The binder covered a mostly helical surface of an anti-sigma factor antagonist from Chrysiogenaceae, where exposed hydrophobic side chains lay beside charged ones. Nothing was measured at the bench: all structures and effects on binding were a model's predictions.

The target sequence: MNKTVKNGVLVYQLAGEIEAKAGKALSSQIKTDLGSVAPSALLNFQDVTYMNSAGLRELIDIVKYCNKSGHKLKISNLPEDIREMFEFTNLTRVFAIFDTESQALASY

The 89-residue starting binder: SLEDEIKEKIEELFDVADNDGGEDGEPKARRLDNLFFRLIRIAVEDVDDPDEAIDIAEELFDIFDRVKNGEEIDYDELLDALIKLREEQ

The binder's second helix set Phe37 against a hydrophobic patch on the target, while its third offered acidic side chains to the target's Arg57 and Lys64. Each mutant was made from the best design so far, called the parent sequence. Mutations always refer to the binder.

The first mutant combined Phe37Val and Ala53Ile. Phe37 had rested on the target's Ser53, Leu56, Met85, Phe88 and Thr89, while Ala53 grazed its Val94. Versus the parent sequence, this was probably an equally good binder. Val37 reached only Phe88 and Thr89, but Ile53 met the target's Arg93 and Val94, so a loss and a gain may have cancelled.

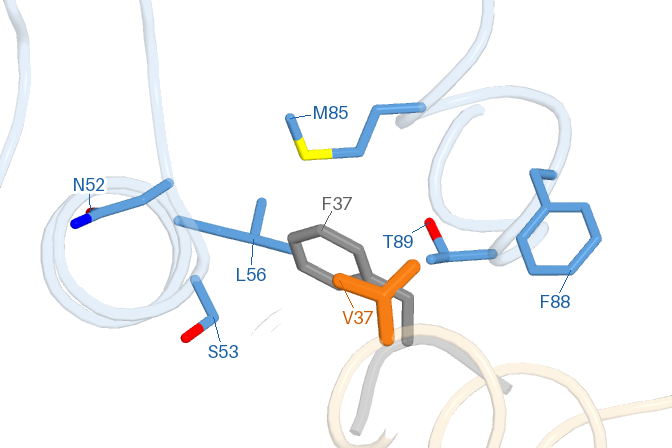
Phe37Val, with the old side chain gray, the new one orange and target residues, including Leu56, Met85 and Phe88, blue. Throughout, dashed lines are the polar contacts of just the one model drawn; the text goes by what most predictions agree on, which may be fewer bonds.

Phe37Tyr and Phe61Trp altered both the ring on that patch and the one lying against the target's Leu56 and Arg57. Set against the parent sequence, the mutant was a weaker binder in the model. Both new rings hydrogen-bonded to the target's Ser53 backbone and Trp61 added target Ile60, although Tyr37 lost Leu56. Two enlarged rings may have crowded each other.

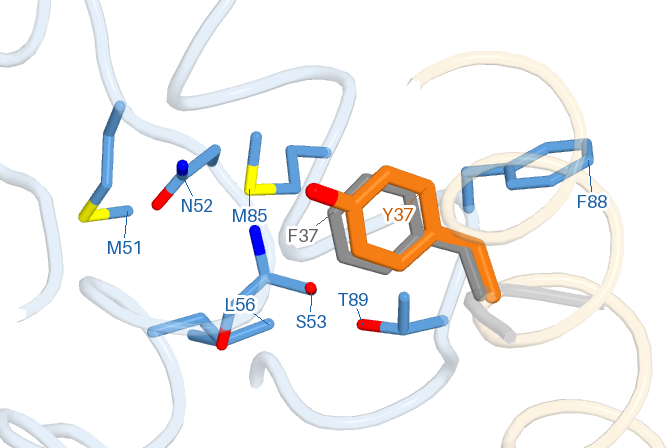
Phe37Tyr near the target's Ser53, Leu56, Met85 and Phe88.

Asp33Ser came with Phe61Tyr. Asp33 had hydrogen-bonded to the backbone and side chain of the target's Ser53, close to where Phe61 met Leu56 and Arg57. With these mutations, the binder likely ranked far below the parent sequence. No reliable complex emerged. Serine may have been too short for those bonds, or the tyrosine hydroxyl poorly accommodated.

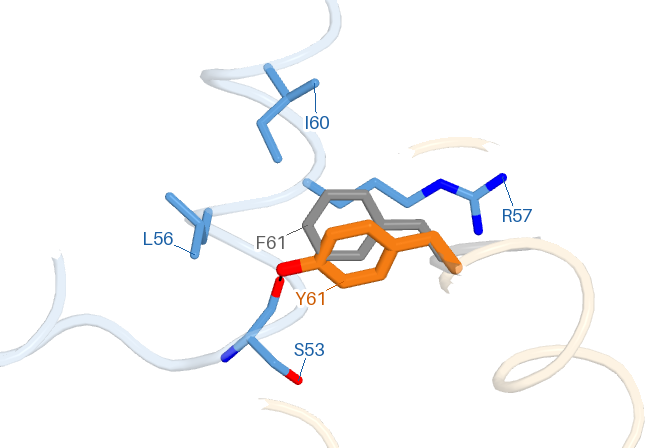
Phe61Tyr near the target's Leu56, Arg57 and Ile60.

Ala57Val enlarged a residue with no consistent target contact, and Phe61Leu removed the ring from the target's Leu56 and Arg57. Bearing both, the binder was predicted to bind with about unchanged strength. Val57 reached target Ile60, and Leu61 lay against Ser53 and Arg57, suggesting that position 61 did not need an aromatic ring.

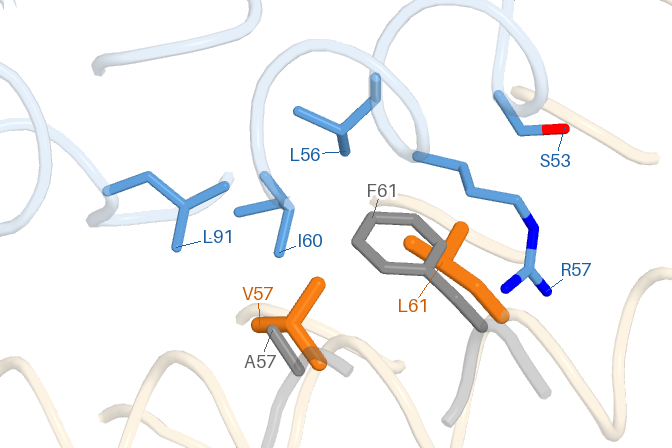
Phe61Leu and Ala57Val with the target's Leu56, Arg57 and Ile60.

Phe61Leu, at the same Leu56 and Arg57 site, was then paired with Arg38Glu, whose arginine had leaned on the target's Phe88. Versus the parent sequence, this mutant was probably the stronger binder, and it became the new parent. Glu38 still touched Phe88, and Leu61 contacted the target's Ser53, Leu56 and Arg57. The binder's Ile54 also gained target Ile60 and Val63, and its Arg30 gained Tyr50. Leucine may have let the helices seat more snugly, but neither mutation was tested alone.

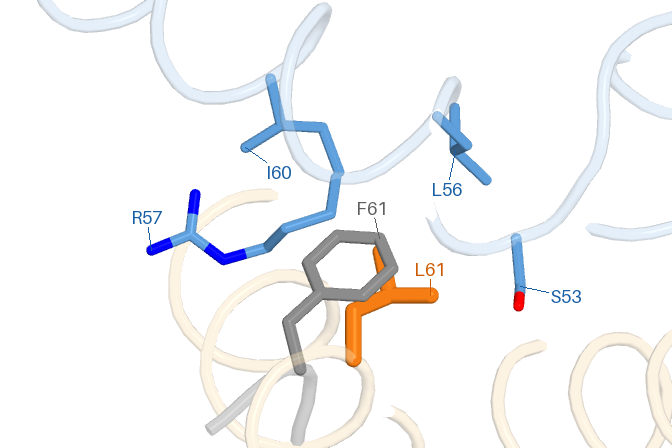
Phe61Leu beside the target's Ser53, Leu56 and Arg57.

Phe37His and Leu61Gln changed two residues that shared the target's Ser53 and Leu56. Set against the parent sequence, the mutant was computed to be a far weaker binder. The model could not place it confidently. Burying two polar groups on a greasy surface probably cost more in lost hydration than it repaid.

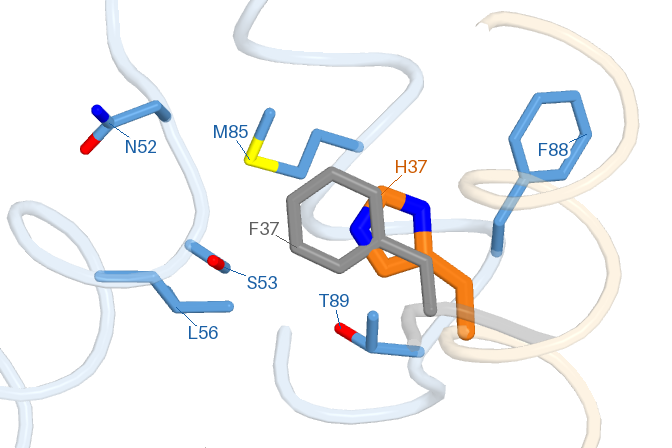
Phe37His near the target's Leu56, Met85 and Phe88.

Arg41Ile accompanied Ala53Gly. Arg41 had lain against the target's Phe88, and Ala53 had brushed its Arg93 and Val94. With this pair, the binder likely ranked far below the parent sequence, and no dependable pose was found. Isoleucine lacks arginine's reach and polar tip, while glycine tends to destabilize helices; either could have been responsible.

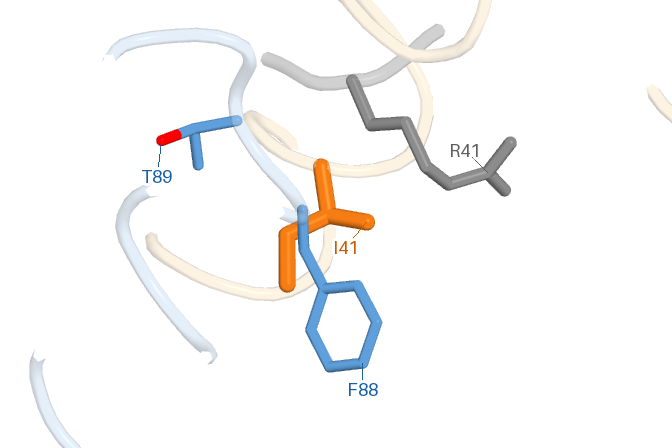
Arg41Ile beside the target's Phe88 and Thr89.

Phe37Ile replaced the ring on the hydrophobic patch, and Asp62Phe replaced an acid salt-bridged to the target's Arg57. Bearing these mutations, the binder was expected to bind less strongly. Ile37 held most of the patch but lost Leu56, and Phe62 scarcely reached Arg57. The missing salt bridge and thinner packing were both plausible causes.

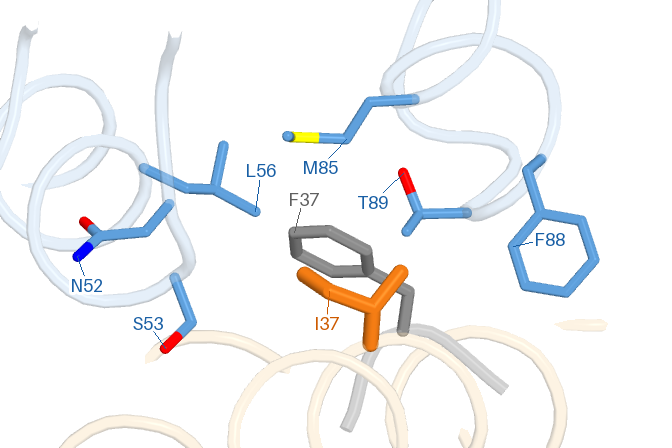
Phe37Ile with the target's Leu56, Met85, Phe88 and Thr89.

Next came Phe36Met and Arg41Leu. Phe36 had only skimmed the target's Ser53, while Arg41 rested on Phe88. Versus the parent sequence, this was probably a much weaker binder. Met36 made no lasting contact, and Leu41 settled on the target's Met85, Thr89 and Leu91. The pose shifted, taking the binder's Phe37 and Glu38 off Phe88, so the new hydrophobic contacts apparently came at the expense of the original fit.

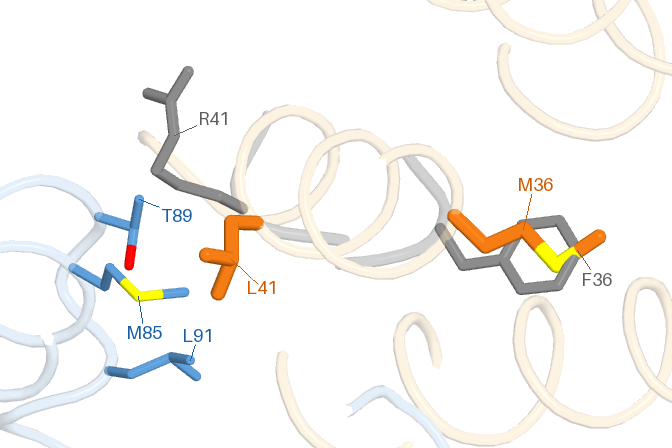
Arg41Leu and Phe36Met with the target's Met85, Thr89 and Leu91, the old binder overlaid on the new pose.

Glu58Trp was combined with Asp62Glu. Glu58 had touched the target's Ile60 and salt-bridged to Lys64, but sat near the like-charged Asp61; Asp62 had paired with target Arg57. Set against the parent sequence, the mutant was predicted to be an equivalent binder. Glu62 kept its bridge, and Trp58 spread over Ile60, Asp61 and Lys64. Broader packing and relief of repulsion may have offset the lost ion pair.

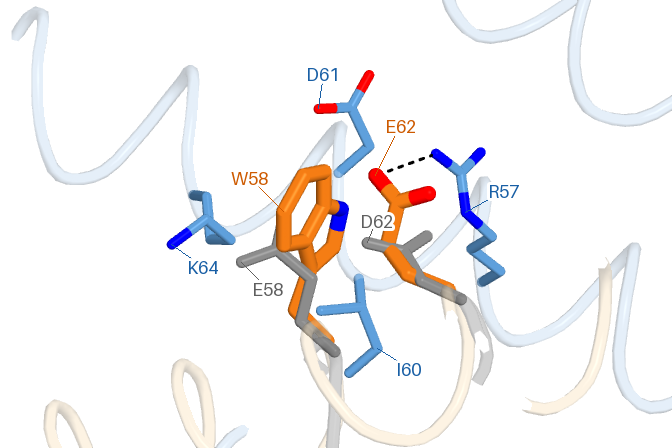
Glu58Trp and Asp62Glu with the target's Arg57, Ile60, Asp61 and Lys64.

Phe37Leu and Ala53Ile revisited the ring on the patch and the alanine just within reach of the target's Arg93 and Val94. With both, the binder likely ranked alongside the parent sequence. Leu37 gave up target Ser53 and Leu56, while Ile53 pressed against Asn90, Arg93 and Val94. As in the first mutant, extra bulk at 53 may have compensated for less at 37.

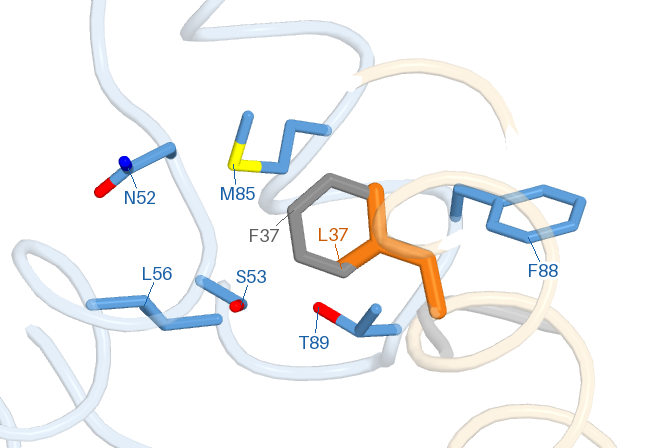
Phe37Leu near the target's Leu56, Met85, Phe88 and Thr89.

Arg30Asp and Phe36Gln changed an arginine lying on the target's Tyr50 and a ring at the fringe of its Ser53. Bearing them, the binder bound less strongly in the model. Gln36 gained a hydrogen bond to Ser53, but the short Asp30 hardly reached Tyr50. That loss could have mattered, as could any support Phe36 had given the binder's own fold.

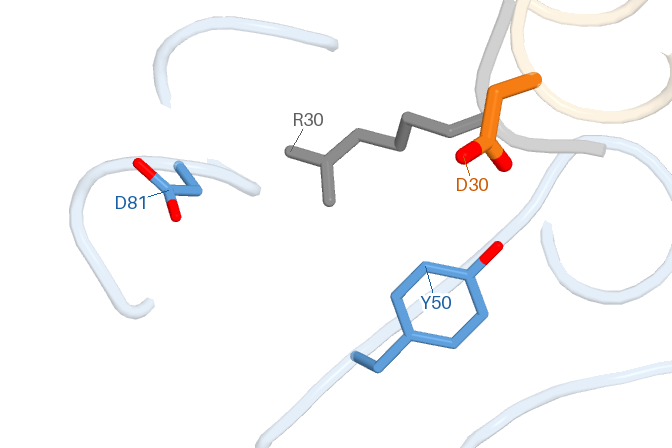
Arg30Asp near the target's Tyr50 and Asp81.

Phe14Leu, at a first-helix position with no regular target contact, was joined to Phe37Tyr on the hydrophobic patch. Versus the parent sequence, this mutant was probably the stronger binder, and it was carried forward. Leu14 stayed off the interface. Tyr37 kept all five of phenylalanine's partners and hydrogen-bonded to the target's Ser53 backbone, and the binder's Arg41 gained a bond to the Phe88 backbone. Tyrosine may have fitted better beside Leu61 than it had beside Trp61, though Leu14 could have helped indirectly.

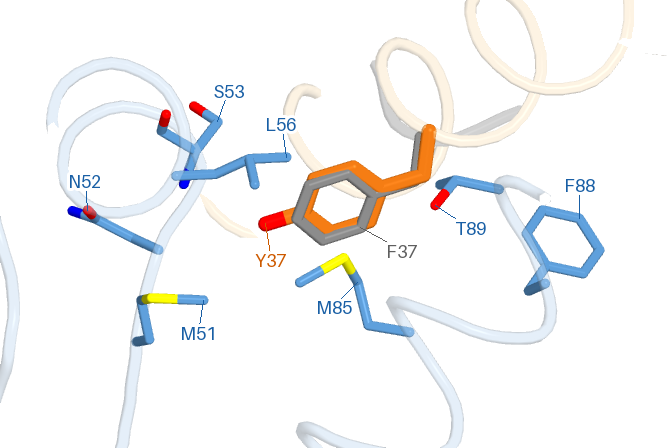
Phe37Tyr with the target's Ser53, Leu56, Met85, Phe88 and Thr89.

Arg41Val and Glu58Gln followed. Arg41 now touched the target's Phe88 and Thr89 besides making that backbone bond, and Glu58 bridged to both Arg57 and Lys64. Set against the parent sequence, the mutant was modelled as a far weaker binder. Val41 kept the packing without the hydrogen bond, and Gln58 traded the salt bridges for a hydrogen bond to Lys64. Unlike tryptophan, glutamine offered little extra surface in return, but this was also the third aliphatic replacement of Arg41 to accompany a large drop.

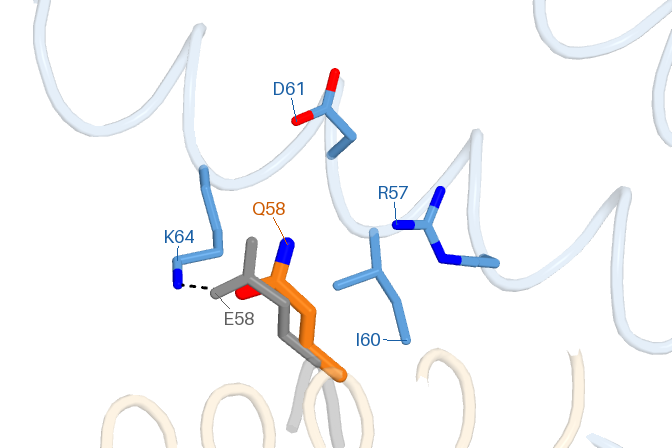
Glu58Gln among the target's Arg57, Ile60, Asp61 and Lys64.

Asp33Leu and Glu58Asp altered the hydrogen-bonding partner of the target's Ser53 and the acid between its Arg57 and Lys64. With these mutations, the binder likely ranked far below the parent sequence. Asp58 preserved both salt bridges, although it no longer lay along those side chains, whereas Leu33 touched Ser53 without bonding to it. Given the earlier Asp33Ser mutant, the lost hydrogen bonds seemed the likelier cause.

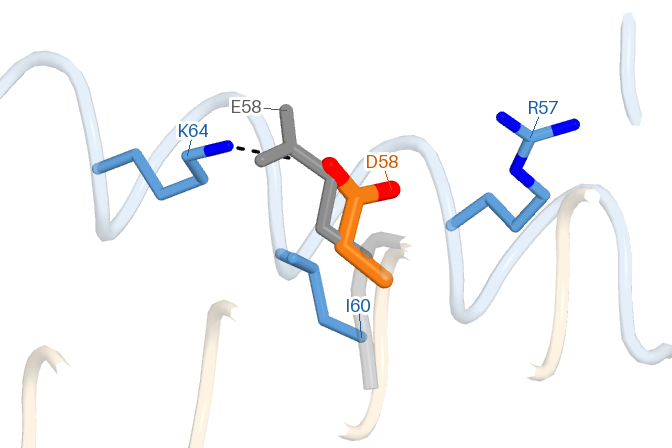
Glu58Asp with the target's Arg57, Ile60 and Lys64.

Glu26Gln changed a residue with no persistent target contact, and Asp55Arg reversed a charge paired with the target's Lys64. Bearing both, the binder was predicted to bind about as strongly as before. Neither new side chain engaged the target. The Asp55 bridge appeared dispensable, perhaps because the binder's Glu58 still paired with Lys64.

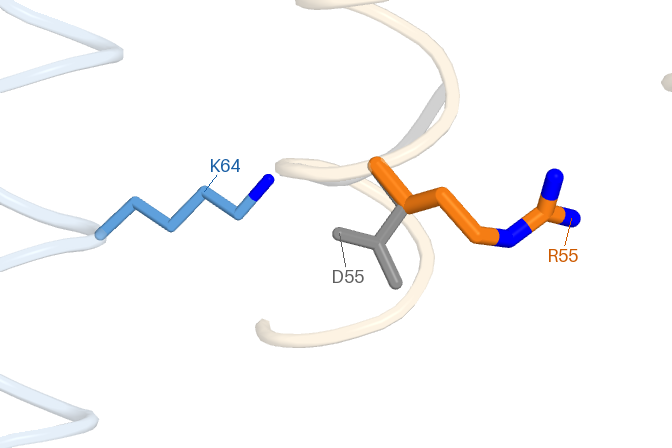
Asp55Arg near the target's Lys64.

Glu45Asp shortened a loop residue that grazed the target's Asn90, and Ile54Val trimmed one nestled against its Val63, Lys64 and Val94. Versus the parent sequence, this was probably an equally good binder. Both residues kept their partners, suggesting that the extra carbon at each position contributed little.

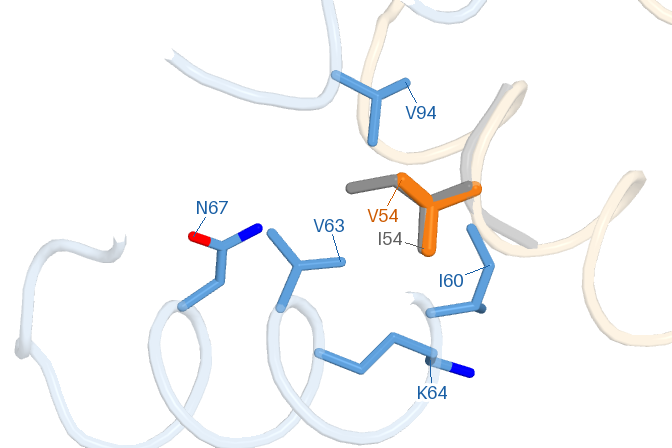
Ile54Val with the target's Val63, Lys64 and Val94.

Ile42Leu came with Ala53Met. Ile42 had no stable contact with the target, and Ala53 still only brushed its Arg93 and Val94. Set against the parent sequence, the mutant was a stronger binder by prediction and became the new parent. Leu42 remained off the interface, while Met53 lay against the target's Asn90, Arg93 and Val94, and the binder's Asp48 gained a backbone hydrogen bond to Arg93. Flexible methionine plausibly filled space that alanine had left empty, although a contribution from Leu42 could not be excluded.

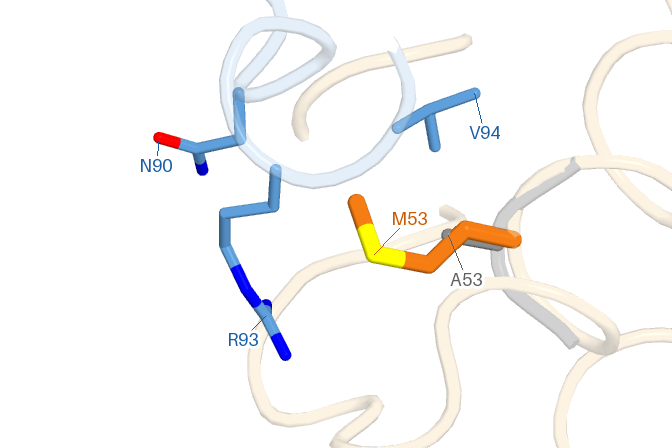
Ala53Met against the target's Asn90, Arg93 and Val94.

Ile40Glu and Glu58Lys changed a residue resting on the target's Thr89 and the acid bridging its Arg57 and Lys64. With this pair, the binder likely ranked far below the parent sequence. Lys58 found a salt bridge to target Asp61 but brought positive charge close to Arg57, and Glu40 still touched Thr89, now placing a charge beside the hydrophobic patch. Both changes could have been costly.

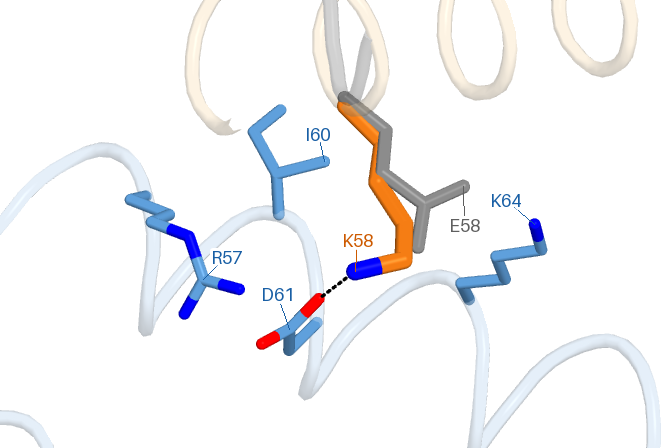
Glu58Lys among the target's Arg57, Asp61 and Lys64.

The best design overall therefore carried Phe14Leu, Phe37Tyr, Arg38Glu, Ile42Leu, Ala53Met and Phe61Leu. It was predicted to bind far better than the starting binder, with a confidently modelled interface.

Its sequence: SLEDEIKEKIEELLDVADNDGGEDGEPKARRLDNLFYELIRLAVEDVDDPDEMIDIAEELLDIFDRVKNGEEIDYDELLDALIKLREEQ

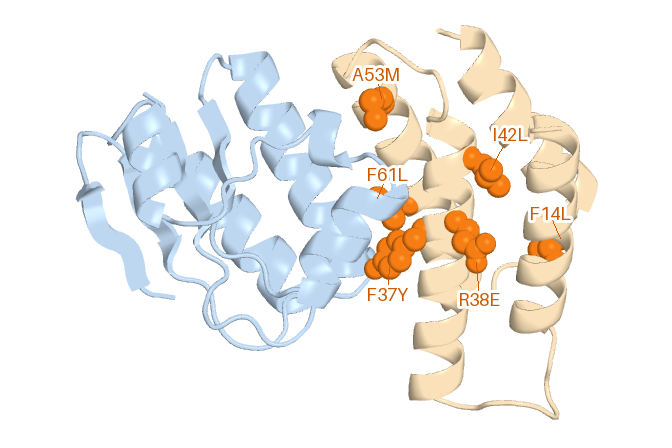
The final complex, with the target pale blue, the binder pale orange and side chains that differ from the start as orange spheres.

Because the mutations came in pairs, the preferences at individual positions remained inferences. At the center, the predictions favored a large ring at binder position 37 to cover the target's Leu56, Met85, Phe88 and Thr89, with tyrosine also bonding to the Ser53 backbone. Beside it they favored leucine at 61, against the target's Leu56 and Arg57. Toward the target's Val94, they favored a larger hydrophobic residue such as methionine at 53, and either isoleucine or valine at 54.

Around this core, the predictions favored keeping Asp33 to hydrogen-bond with the target's Ser53, Arg41 against its Phe88 and, more tentatively, Arg30 on its Tyr50. The target's Arg57 and Lys64 were well matched by glutamate at 58, where tryptophan was also tolerated, and either acid at 62; the acid at 55 was optional. The changes to avoid, by the same predictions, were histidine at 37, glutamine or larger rings at 61, aliphatic residues at 41, glycine at 53, a charge at 40, lysine at 58, and any loss of the hydrogen bonds from Asp33.